# Reading a nanobody interface, one mutation at a time

## The surface the binder covers

The target is a GIY-YIG nuclease family protein from Rhodohalobacter. The binder, a nanobody, covers a mostly helical patch of it. The patch is mixed: Ile68, Ala69 and Trp77 offer greasy surface, Lys72, Lys81 and Arg70 are positively charged, Glu63 and Asp66 are negatively charged, and Thr65 and Gln73 are polar.

Everything here, structures and outcomes alike, is computed from predicted complexes; nothing has been measured in the laboratory.

Target sequence: MGMKRNRHIYHVYILTNRHHTVLYIGMTGKGLFRIKEHIDKVNPGFIKKYNVNKLIYMERFTEVTDAIAREKQLKKWSRKKKEWLIGKDNPEWENLFLKYTKSN

Starting binder sequence: EVQLVESGGGVVQPGGSLRLSCAASGSTVKDNIMAWYRQAPGKQRELVALIVSESYIISADSVKGRFTISRVNAKDTVYLQMNSLRPEDTALYYCYMVKDEDDELKKYWGQGTLVTVSS

Predicted starting complex, target first:
């Protein structure tokens, strides 16, 4: 038996600002607990300028092609359709970073 | 109907090169995510490389520096340039497309082209 198999997890996520006026779609292959650091590194100018740092939606994938395809799809959706998606699992638009940290 | 037809597989010695082609019909390559997967005997299918745009390409660590995915959008064709081939690269290589059809993500596979690397 050769090397141990490495399992890789990808997340497609939606960020918003405090007033919920901006929706930002992203994808990461870094661990969930480090998703905030990844977001800051990938898009520092936009996220910083508009304070788009509230995580309101996540989807988990094991195939990078699925994650990328989903990200591309969500970026094309209307705001109304993105809000429908968010509302299914997070109707209060709670900050998932805080929920993750509190449950940890 | 979307069809993907691979070609360019064959038998090559270690250190050799091959160029795989994937001709798409029924859809464009420009608007979709294109990838190459491979499956060696007794192993699970694995990603080799993917292309979203000329500036957005991902390759598996095992082939980085040796394999290059590219496309020619006007020909609806995707390529895999395979250099410095090793016996462990022996596999059936599949072209793959993910297409957004009316908010449904559809996945298309080619028939595969065999690459054998042997002394």
């Amino acid at each position: 038996m050769g090397m141990k198999r490495n399992r890789h997890i990808y997340h497609v996520y939606i960020l918003t600002n405090r007033h919920h006026t901006v929706l930002y779609i992203g994808m990461t292959g870094k661990g969930l607990f480090r998703i905030k650091e990844h977001i800051d590194k990938v898009n520092p100018g936009f996220i910083k300028k508009y304070n788009v740092n509230k995580l309101i939606y996540m989807e988990r994938f094991t195939e990078v092609t699925d994650a990328i395809a989903r990200e591309k799809q969500l970026k094309k959706w209307s705001r109304k359709k993105k809000e429908w998606l968010i509302g299914k699992d997070n109707p209060e638009w709670e900050n998932l970073f805080l929920k993750y940290t509190k449950s940890n | 109907e979307v069809q993907l037809v691979e070609s360019g597989g064959g038998v090559v010695q270690p250190g050799g090169s091959l160029r795989l082609s994937c001709a798409a019909s029924g859809s464009t390559v420009k608007d979709n995510i294109m990838a190459w997967y491979r499956q060696a005997p007794g192993k699970q299918r694995e990603l080799v490389a993917l292309i979203v745009s000329e500036s957005y390409i991902i390759s598996a660590d095992s082939v980085k520096g040796r394999f290059t995915i590219s496309r020619v959008n006007a020909k609806d064709t995707v390529y895999l340039q395979m250099n410095s081939l090793r016996p462990e690269d022996t596999a059936l290589y599949y072209c793959y497309m993910v297409k957004d059809e009316d908010d449904e993500l559809k996945k298309y596979w080619g028939q595969g082209t065999l690459v054998t690397v042997s002394s």

Binder residues are numbered sequentially along the chain shown, not by an antibody scheme. In the starting design, CDR1 supplies Asp31 and Ile33, CDR2 supplies Leu50 and Tyr56, and the framework supplies Tyr37, which hydrogen-bonds to the target's Glu63 and Thr65. CDR3 does the most, from Tyr96 to Lys107. Each step below mutates the running best, which at first is this starting design. Try to answer each question before reading on.

## CDR1 and CDR3 around Ala69 and Lys72

Step one pairs p.Asp31Pro with p.Leu105Phe. The backbone of Asp31 hydrogen-bonds to the target's Lys72, while Leu105 lies against Ala69, Arg70 and Gln73. Does the binder bind the target better with both mutations?

Result: No, much worse, by prediction. The running best stays the starting design. The model finds no dependable placement for either new residue, so new contacts can't be read. Phenylalanine is bulkier than leucine and may not fit, but proline could equally be at fault.

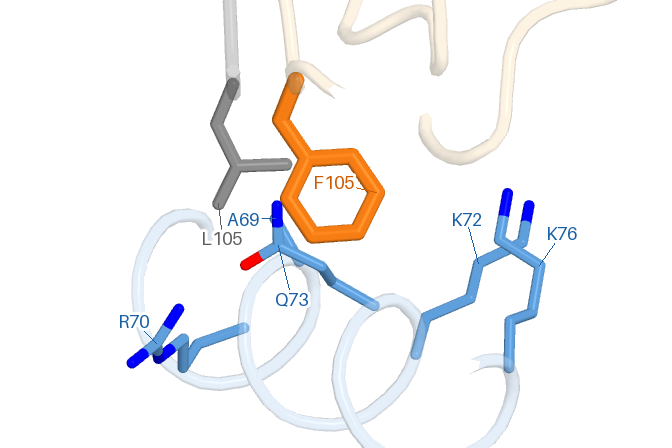
Close-up of p.Leu105Phe laid onto the earlier design's pose, near target residues Ala69, Arg70, Lys72, Gln73 and Lys76, with the old side chain gray, the new one orange and the target blue. Dashes in these pictures mark polar contacts in a single prediction; some don't hold up in repeat predictions, and the text doesn't count them.

The next step pairs p.Asp31Thr with p.Val98Leu. Asp31 has the backbone bond to Lys72, and Val98 touches Ala69. Tell me what the pair does to affinity for the target.

Result: It leaves predicted affinity about unchanged, and the running best stands. Thr31 keeps no steady contact with the target, while Leu98 still covers Ala69 and now reaches Thr65. Perhaps the larger greasy side chain makes up for what is lost at position 31.

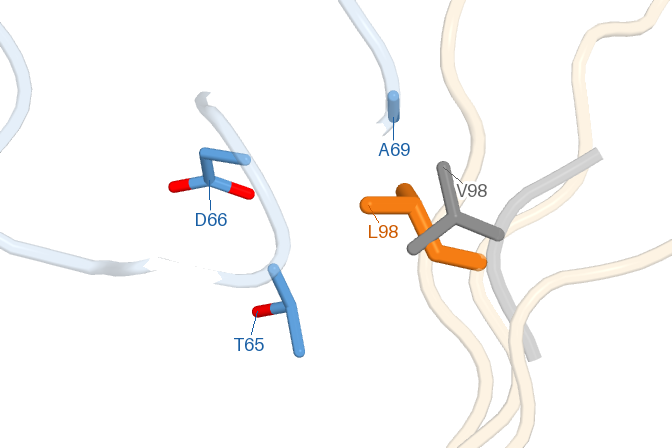
Close-up of p.Val98Leu near target residues Thr65, Asp66 and Ala69.

Now take p.Asp100Leu with p.Leu105Phe. Asp100 rests on Gln73, and Leu105 on Ala69, Arg70 and Gln73. In what direction, if any, would the two mutations move binding to the target?

Result: Sharply downward, the model predicts, so the running best is kept. Neither side chain is placed reliably. Phe105 has now been present in two large losses with different partners, which fits a size problem there without proving it.

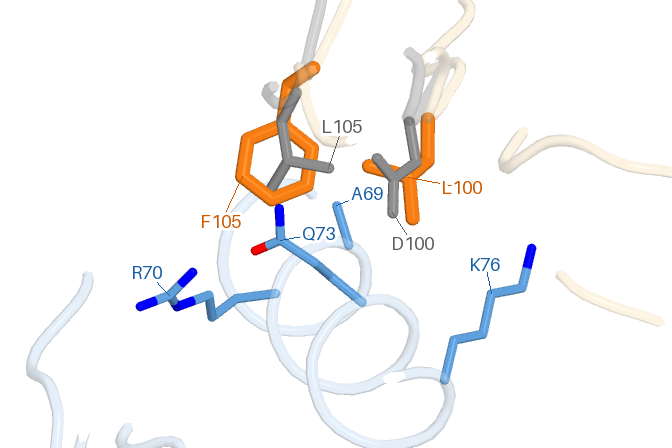
Close-up of p.Leu105Phe and p.Asp100Leu near target residues Ala69, Arg70, Gln73 and Lys76.

Next come p.Asp100Met and p.Lys107His. Asp100 again rests on Gln73; Lys107 forms a salt bridge with the target's Asp66. Does the double variant enhance binding of the binder to the target?

Result: No, it is expected to reduce binding greatly, and the running best is unchanged. No trustworthy pose emerges for Met100 or His107. Histidine is often uncharged near neutral pH, so it is probably a weaker partner for Asp66, though the methionine may also contribute.

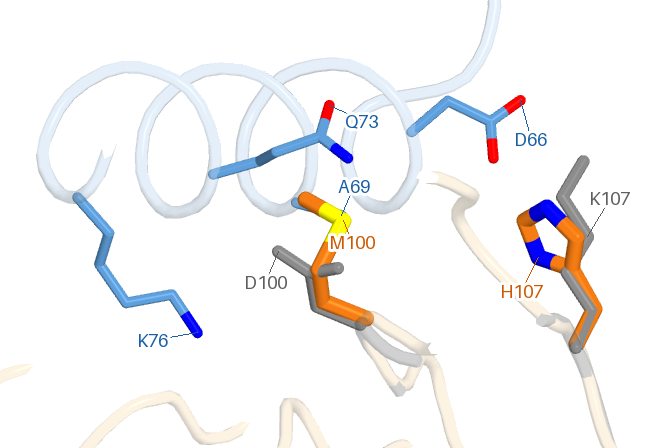
Close-up of p.Asp100Met and p.Lys107His laid onto the earlier design's pose, near target residues Asp66, Ala69, Gln73 and Lys76.

## The CDR3 tip near Trp77, and CDR2 near Lys72

This step combines p.Asn32Lys with p.Asp103Gly. Asn32 only grazes Lys72. Asp103 is far busier: its backbone bonds to Gln73, and its side chain meets Trp77 and forms a salt bridge with Lys81. Does the binder bind the target better with these mutations?

Result: No, worse, according to the model, so neither mutation is carried forward. Lys32 still only grazes Lys72. Gly103 keeps the backbone bond to Gln73 but loses the contacts with Trp77 and Lys81, plausibly because glycine has no side chain to offer them.

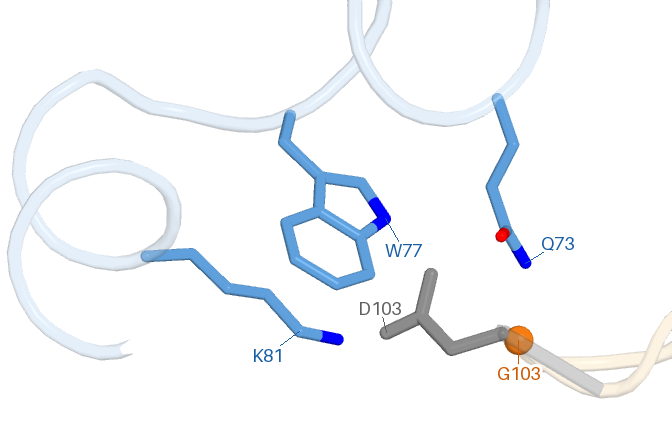
Close-up of p.Asp103Gly near target residues Gln73, Trp77 and Lys81.

Consider p.Val52Asp with p.Glu104Ala. Val52 lightly touches Ile68, and Glu104 lightly touches Gln73. Tell me what the pair does to affinity for the target.

Result: Predicted affinity is about the same, and the running best remains. Asp52 forms a salt bridge with Lys72, as opposite charges would suggest, while Ala104 touches Gln73 as lightly as before. Elsewhere, Glu54 also pairs with Lys72, Ile33 reaches Thr65 and Tyr96 hydrogen-bonds to Asp66, but Asp31 loses its bond to Lys72 and Tyr56 leaves Ile68. Gains and losses may simply cancel.

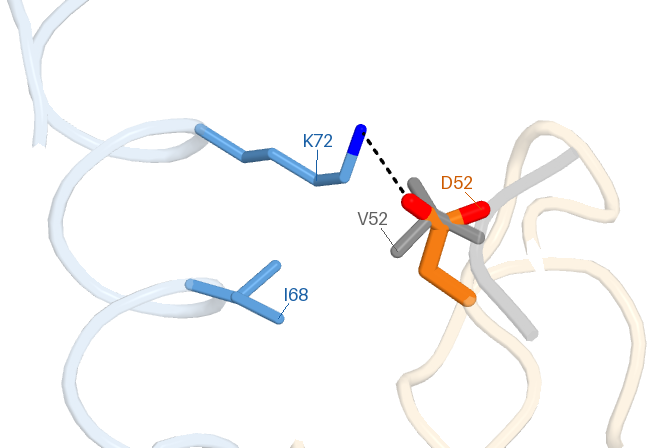
Close-up of p.Val52Asp near target residues Ile68 and Lys72.

## The face formed by Asp66, Ile68 and Ala69

Here p.Asp31Thr is paired with p.Leu105Ala. Asp31 has its backbone bond to Lys72, and Leu105 covers Ala69, Arg70 and Gln73. In what direction, if any, would binding to the target move?

Result: Far downward, by prediction; the running best holds. The pose is too uncertain to show new contacts. Thr31 was tolerated earlier beside Leu98, so suspicion falls on Ala105, which is probably too small to fill leucine's place.

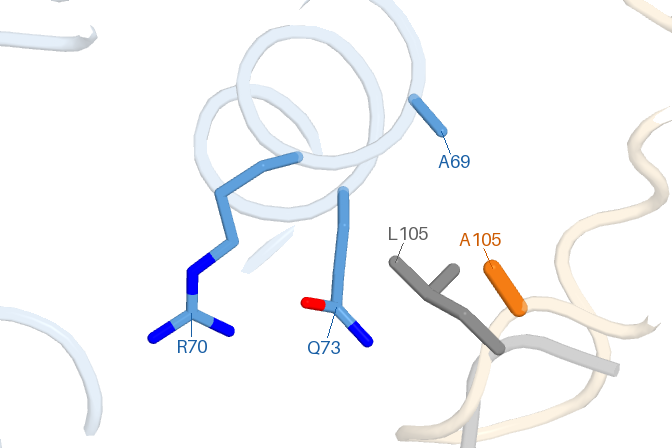
Close-up of p.Leu105Ala near target residues Ala69, Arg70 and Gln73.

The following step joins p.Asp31Trp to p.Lys107His. At stake are the backbone bond from Asp31 to Lys72 and the salt bridge from Lys107 to Asp66. Does this variant enhance binding of the binder to the target?

Result: No, the model has it reducing binding by a wide margin, and the running best is retained. Neither residue settles into a reliable position. A weakened charge pair with Asp66 is again a reasonable suspect, but the bulky Trp31 can't be cleared.

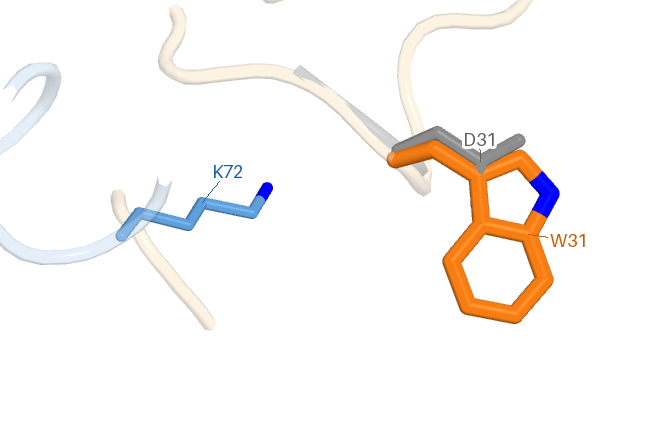
Close-up of p.Asp31Trp laid onto the earlier design's pose, near target residue Lys72.

Now p.Ile33Val meets p.Tyr96Glu. Ile33 sits against Ile68 and Ala69, and Tyr96 against Thr65. Does the binder bind the target better with both?

Result: No, much worse, the prediction says, and the running best is untouched. New contacts can't be assigned with confidence. Glu96 would put a negative charge near the target's own negative Asp66, a likely source of repulsion; the step doesn't separate this from the effect of Val33.

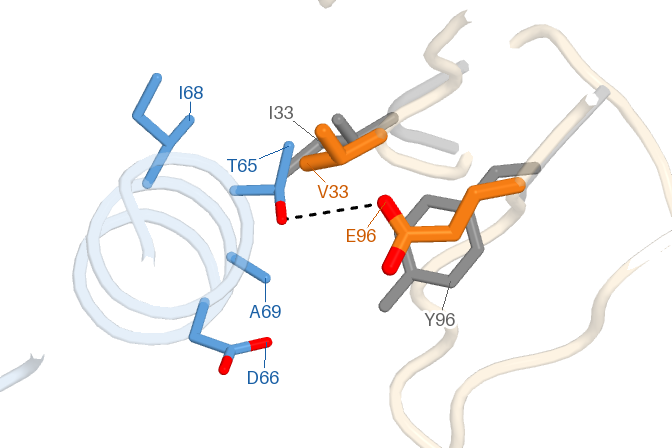
Close-up of p.Ile33Val and p.Tyr96Glu near target residues Thr65, Asp66, Ile68 and Ala69.

Try p.Ile33Leu with p.Lys106Glu. Ile33 covers Ile68 and Ala69, whereas Lys106 has no steady contact with the target. Tell me what the pair does to affinity for the target.

Result: It lowers predicted affinity greatly, so the running best stays in place. No firm pose is available for either residue. The contacts don't explain so large a drop: leucine is as greasy as isoleucine, and position 106 wasn't engaged to begin with.

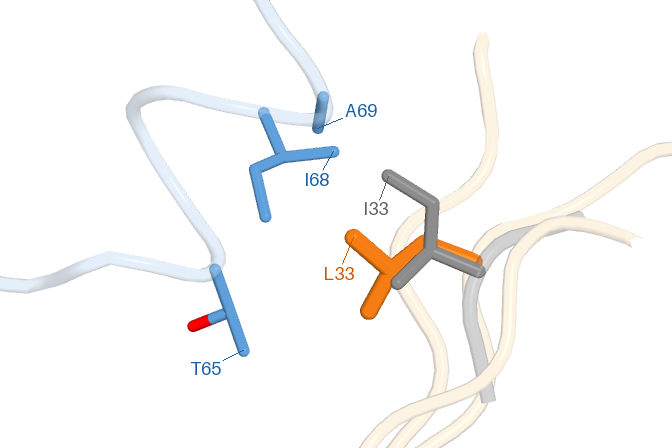
Close-up of p.Ile33Leu near target residues Thr65, Ile68 and Ala69.

This step sets p.Asp31Tyr beside p.Lys107Arg. The old residues supply the backbone bond to Lys72 and the salt bridge to Asp66. In what direction, if any, would the mutations move binding to the target?

Result: No clear direction; predicted binding stays put, and so does the running best. Tyr31 merely brushes Lys72, but Arg107 keeps the salt bridge with Asp66, as its positive charge would lead one to expect. Tyr37 also gains contact with Glu63, and Tyr96 a hydrogen bond to Asp66.

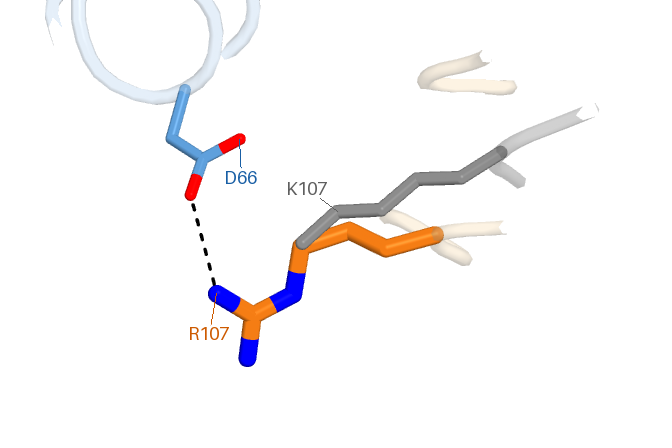
Close-up of p.Lys107Arg near target residue Asp66.

## From Ile68 to the Trp77 end

Here p.Tyr56Arg is combined with p.Asp103Val. Tyr56 touches Ile68. Asp103 bonds to Gln73 through its backbone, meets Trp77 and pairs with Lys81. Does the double variant enhance binding of the binder to the target?

Result: Yes, it is predicted to enhance binding, and both mutations enter the running best. Arg56 forms a salt bridge with the target's Glu71, a natural match of opposite charges. Val103 lies on Trp84, and its backbone now bonds to Arg70. Val52 gains contact with Lys72, Tyr37 with Glu63, and Tyr96 a hydrogen bond to Asp66, while the backbone bond from Asp31 to Lys72 is lost. The two mutations came together, so the credit can't be divided.

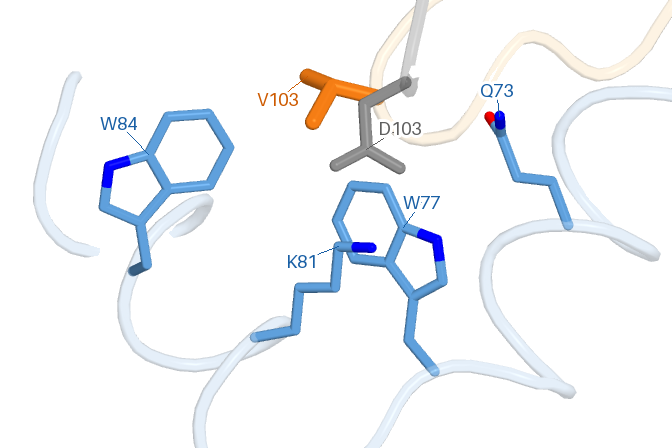
Close-up of p.Asp103Val, with the old binder laid onto the new pose, near target residues Gln73, Trp77, Lys81 and Trp84.

From this new running best, take p.Ala35Thr with p.Glu101Ser. Ala35 just grazes Thr65, and Glu101 just grazes Gln73. Does the binder bind the target better with them?

Result: No, worse, in the model's estimate, so both are dropped. Yet Thr35 hydrogen-bonds to Thr65, and the backbone of Ser101 bonds to Gln73. The neighboring Asp102 loses a backbone bond to Trp77, but on balance the contacts don't account for the decline.

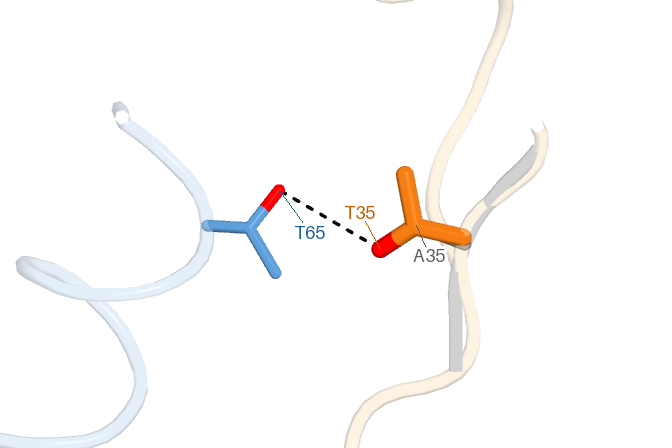
Close-up of p.Ala35Thr near target residue Thr65.

Next, p.Ile33Trp joins p.Asp102Tyr. Ile33 lies on Ile68 and Ala69. Asp102 bonds through its backbone to Gln73 and Trp77, and forms a salt bridge with Lys81. Tell me what the pair does to affinity for the target.

Result: It lowers affinity severely, by prediction, and the running best is kept. The new side chains have no dependable placement. Tyrosine lacks the negative charge that Asp102 offers Lys81, which may matter, though the much larger Trp33 could be just as harmful.

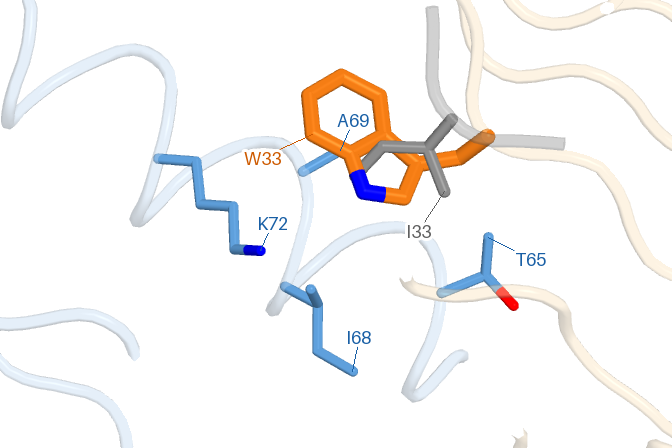
Close-up of p.Ile33Trp near target residues Thr65, Ile68, Ala69 and Lys72.

## CDR2 and its CDR3 neighbors

Now p.Arg56Tyr is tried with p.Tyr96Asp. Arg56 holds the salt bridge with Glu71; Tyr96 covers Thr65 and hydrogen-bonds to Asp66. In what direction, if any, would binding to the target move?

Result: Steeply downward, the model suggests, leaving the running best as it was. Tyr56 returns to Ile68, and Asp96 scarcely meets Thr65. Ile33 and Val98 gain contact with Thr65, and Asp100 pairs with Lys76, yet these don't rescue the design. A negative residue near Asp66 is a likely problem, as with Glu96, but the loss of Arg56 is mixed in.

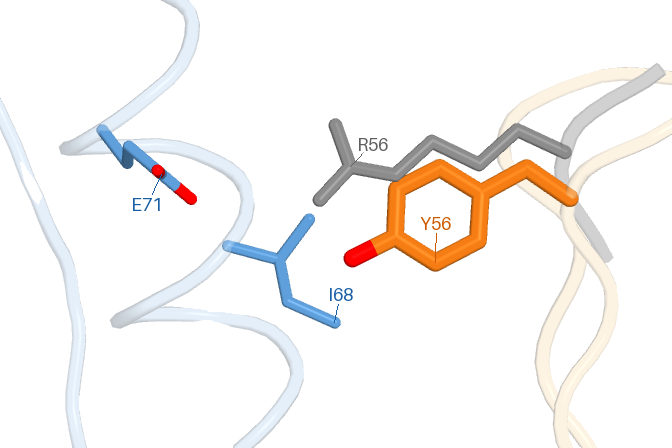
Close-up of p.Arg56Tyr near target residues Ile68 and Glu71.

Consider p.Leu50Arg with p.Leu105Ala. Leu50 rests on Thr65 and Ile68, and Leu105 on Ala69 and Arg70. Does this variant enhance binding of the binder to the target?

Result: No, a large reduction is predicted, and the running best survives. Contacts for the new residues can't be trusted. Arg50 would place a charge where leucine met greasy Ile68, a plausible mismatch, but Ala105 was also present in an earlier large loss.

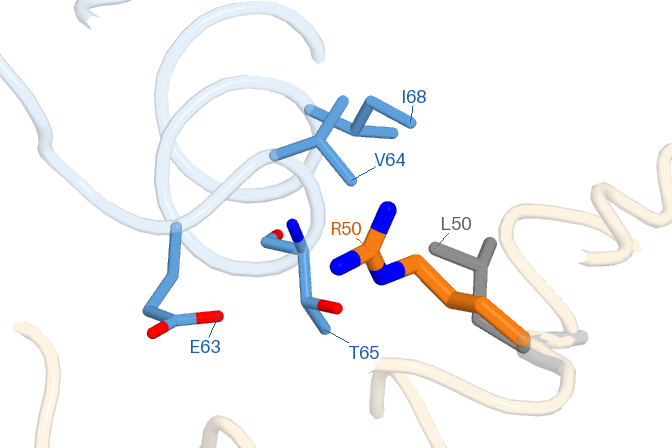
Close-up of p.Leu50Arg laid onto the earlier design's pose, near target residues Glu63, Val64, Thr65 and Ile68.

This step pairs p.Val52Asn with p.Leu105Trp. Val52 touches Lys72, and Leu105 touches Ala69 and Arg70. Does the binder bind the target better with the two mutations?

Result: No, much worse, on the computed evidence; the running best is unaltered. The model commits to no clear pose. Tryptophan is far larger than leucine and may not fit against Ala69, although Asn52 shares the blame in principle.

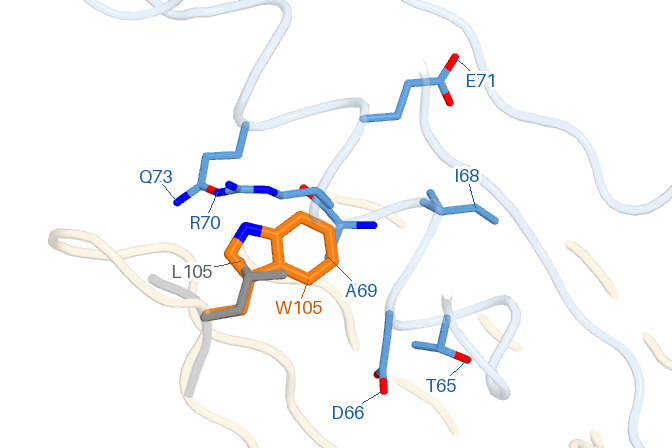
Close-up of p.Leu105Trp laid onto the earlier design's pose, near target residues Thr65, Asp66, Ile68, Ala69, Arg70, Glu71 and Gln73.

## CDR3 along Gln73 and Lys76

Take p.Ile33Val with p.Leu105Gln. Ile33 covers Ile68 and Ala69, and Leu105 covers Ala69 and Arg70. Tell me what the pair does to affinity for the target.

Result: It raises predicted affinity, and both mutations join the running best. Val33 keeps Ala69 but gives up Ile68. Gln105 still covers Ala69 and Arg70, adds Gln73, and its side chain hydrogen-bonds to Gln73 and to the backbone of Ala69. Nearby, Asp100 trades a hydrogen bond with Gln73 for a salt bridge with Lys76, the backbone of Glu101 bonds to Gln73, and that of Asp102 shifts from Gln73 and Trp77 to Lys81. Glutamine is close to leucine in size but polar, which may suit this spot; Val33's share remains unknown.

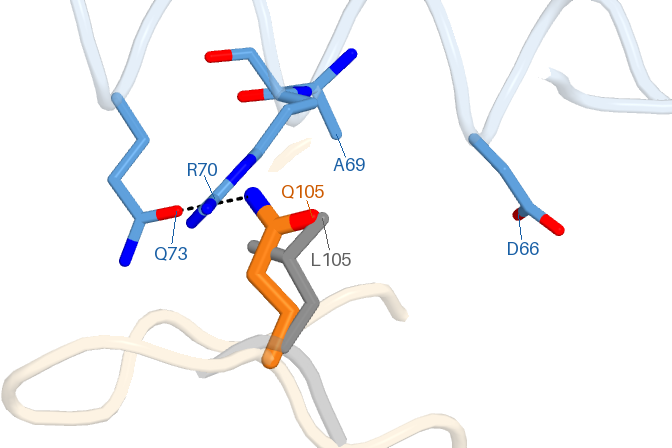
Close-up of p.Leu105Gln near target residues Asp66, Ala69, Arg70 and Gln73.

From that running best, try p.Asp31Gln with p.Asp100Lys. The backbone of Asp31 bonds to Lys72; Asp100 lies on Gln73 and pairs with Lys76. In what direction, if any, would the mutations move binding to the target?

Result: Downward, by prediction, so neither is kept. Gln31 only skims Lys72. Lys100 stays on Gln73 but loses the salt bridge, and Val103 loses Trp77. Lysine facing Lys76 sets like charges together, a probable part of the cause.

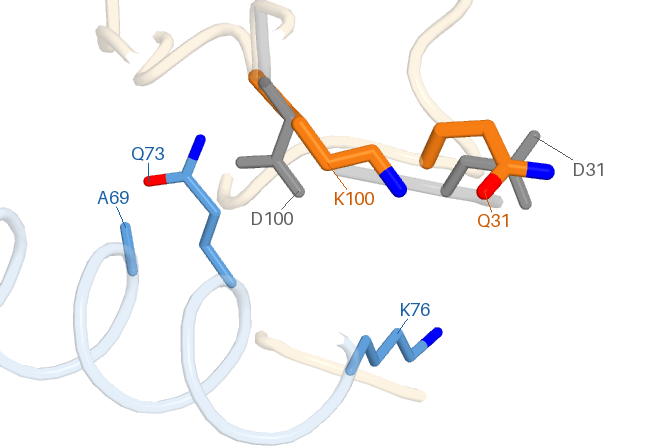
Close-up of p.Asp100Lys and p.Asp31Gln near target residues Ala69, Gln73 and Lys76.

## The design after the last step

The overall best is the running best that entered the last step. It differs from the start by p.Ile33Val, p.Tyr56Arg, p.Asp103Val and p.Leu105Gln, and is predicted to bind far better than the start. Confidence in its modelled interface is only moderate.

Final binder sequence: EVQLVESGGGVVQPGGSLRLSCAASGSTVKDNVMAWYRQAPGKQRELVALIVSESRIISADSVKGRFTISRVNAKDTVYLQMNSLRPEDTALYYCYMVKDEDVEQKKYWGQGTLVTVSS

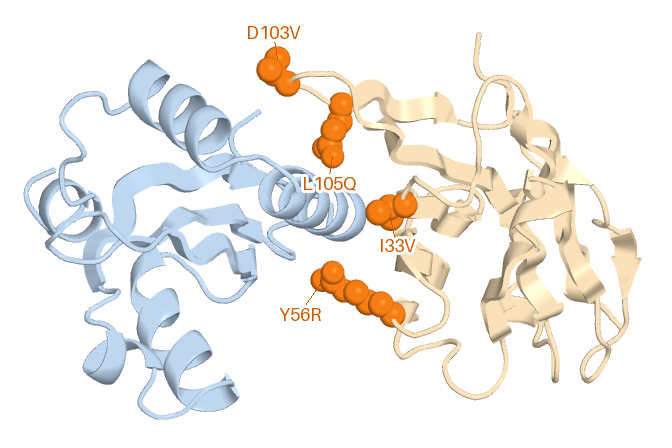
The whole final complex, with the target pale blue, the binder pale orange and the side chains that differ from the start shown as orange spheres.

## What this target wants from a binder

The predictions favor a binder that matches the patch charge for charge and keeps its greasy contacts compact. Most mutations came in pairs, so these lessons are leanings, not proofs.

CDR3 carries much of the interface. Position 107 favors a positive side chain facing Asp66: arginine was tolerated, while histidine appeared only in large losses. Position 96 favors tyrosine, which covers Thr65 and can hydrogen-bond to Asp66; both acidic replacements came with large losses. Position 100 favors aspartate, near Gln73 and Lys76, since leucine, methionine and lysine all accompanied declines. Position 102 probably benefits from a negative charge near Lys81.

Position 105 looks the most sensitive to size and polarity. Alanine, phenylalanine and tryptophan appeared only in large losses, whereas glutamine came with an improvement. Position 103 favors a side chain that can use the tryptophans: valine came with a gain, glycine with a loss.

In CDR2, arginine at 56 is a promising partner for Glu71, and leucine at 50 seems worth keeping over Thr65 and Ile68. In CDR1, position 33 favors a compact greasy residue, with valine present in the best design, though valine also appeared in one large loss. Position 31 is harder to read: threonine and tyrosine were each tolerated in one pairing, so its backbone bond to Lys72 may be helpful without being essential.

What to avoid, then, is negative charge near Asp66, positive charge near Lys76, and side chains at 105 that are much smaller or bulkier than leucine or glutamine.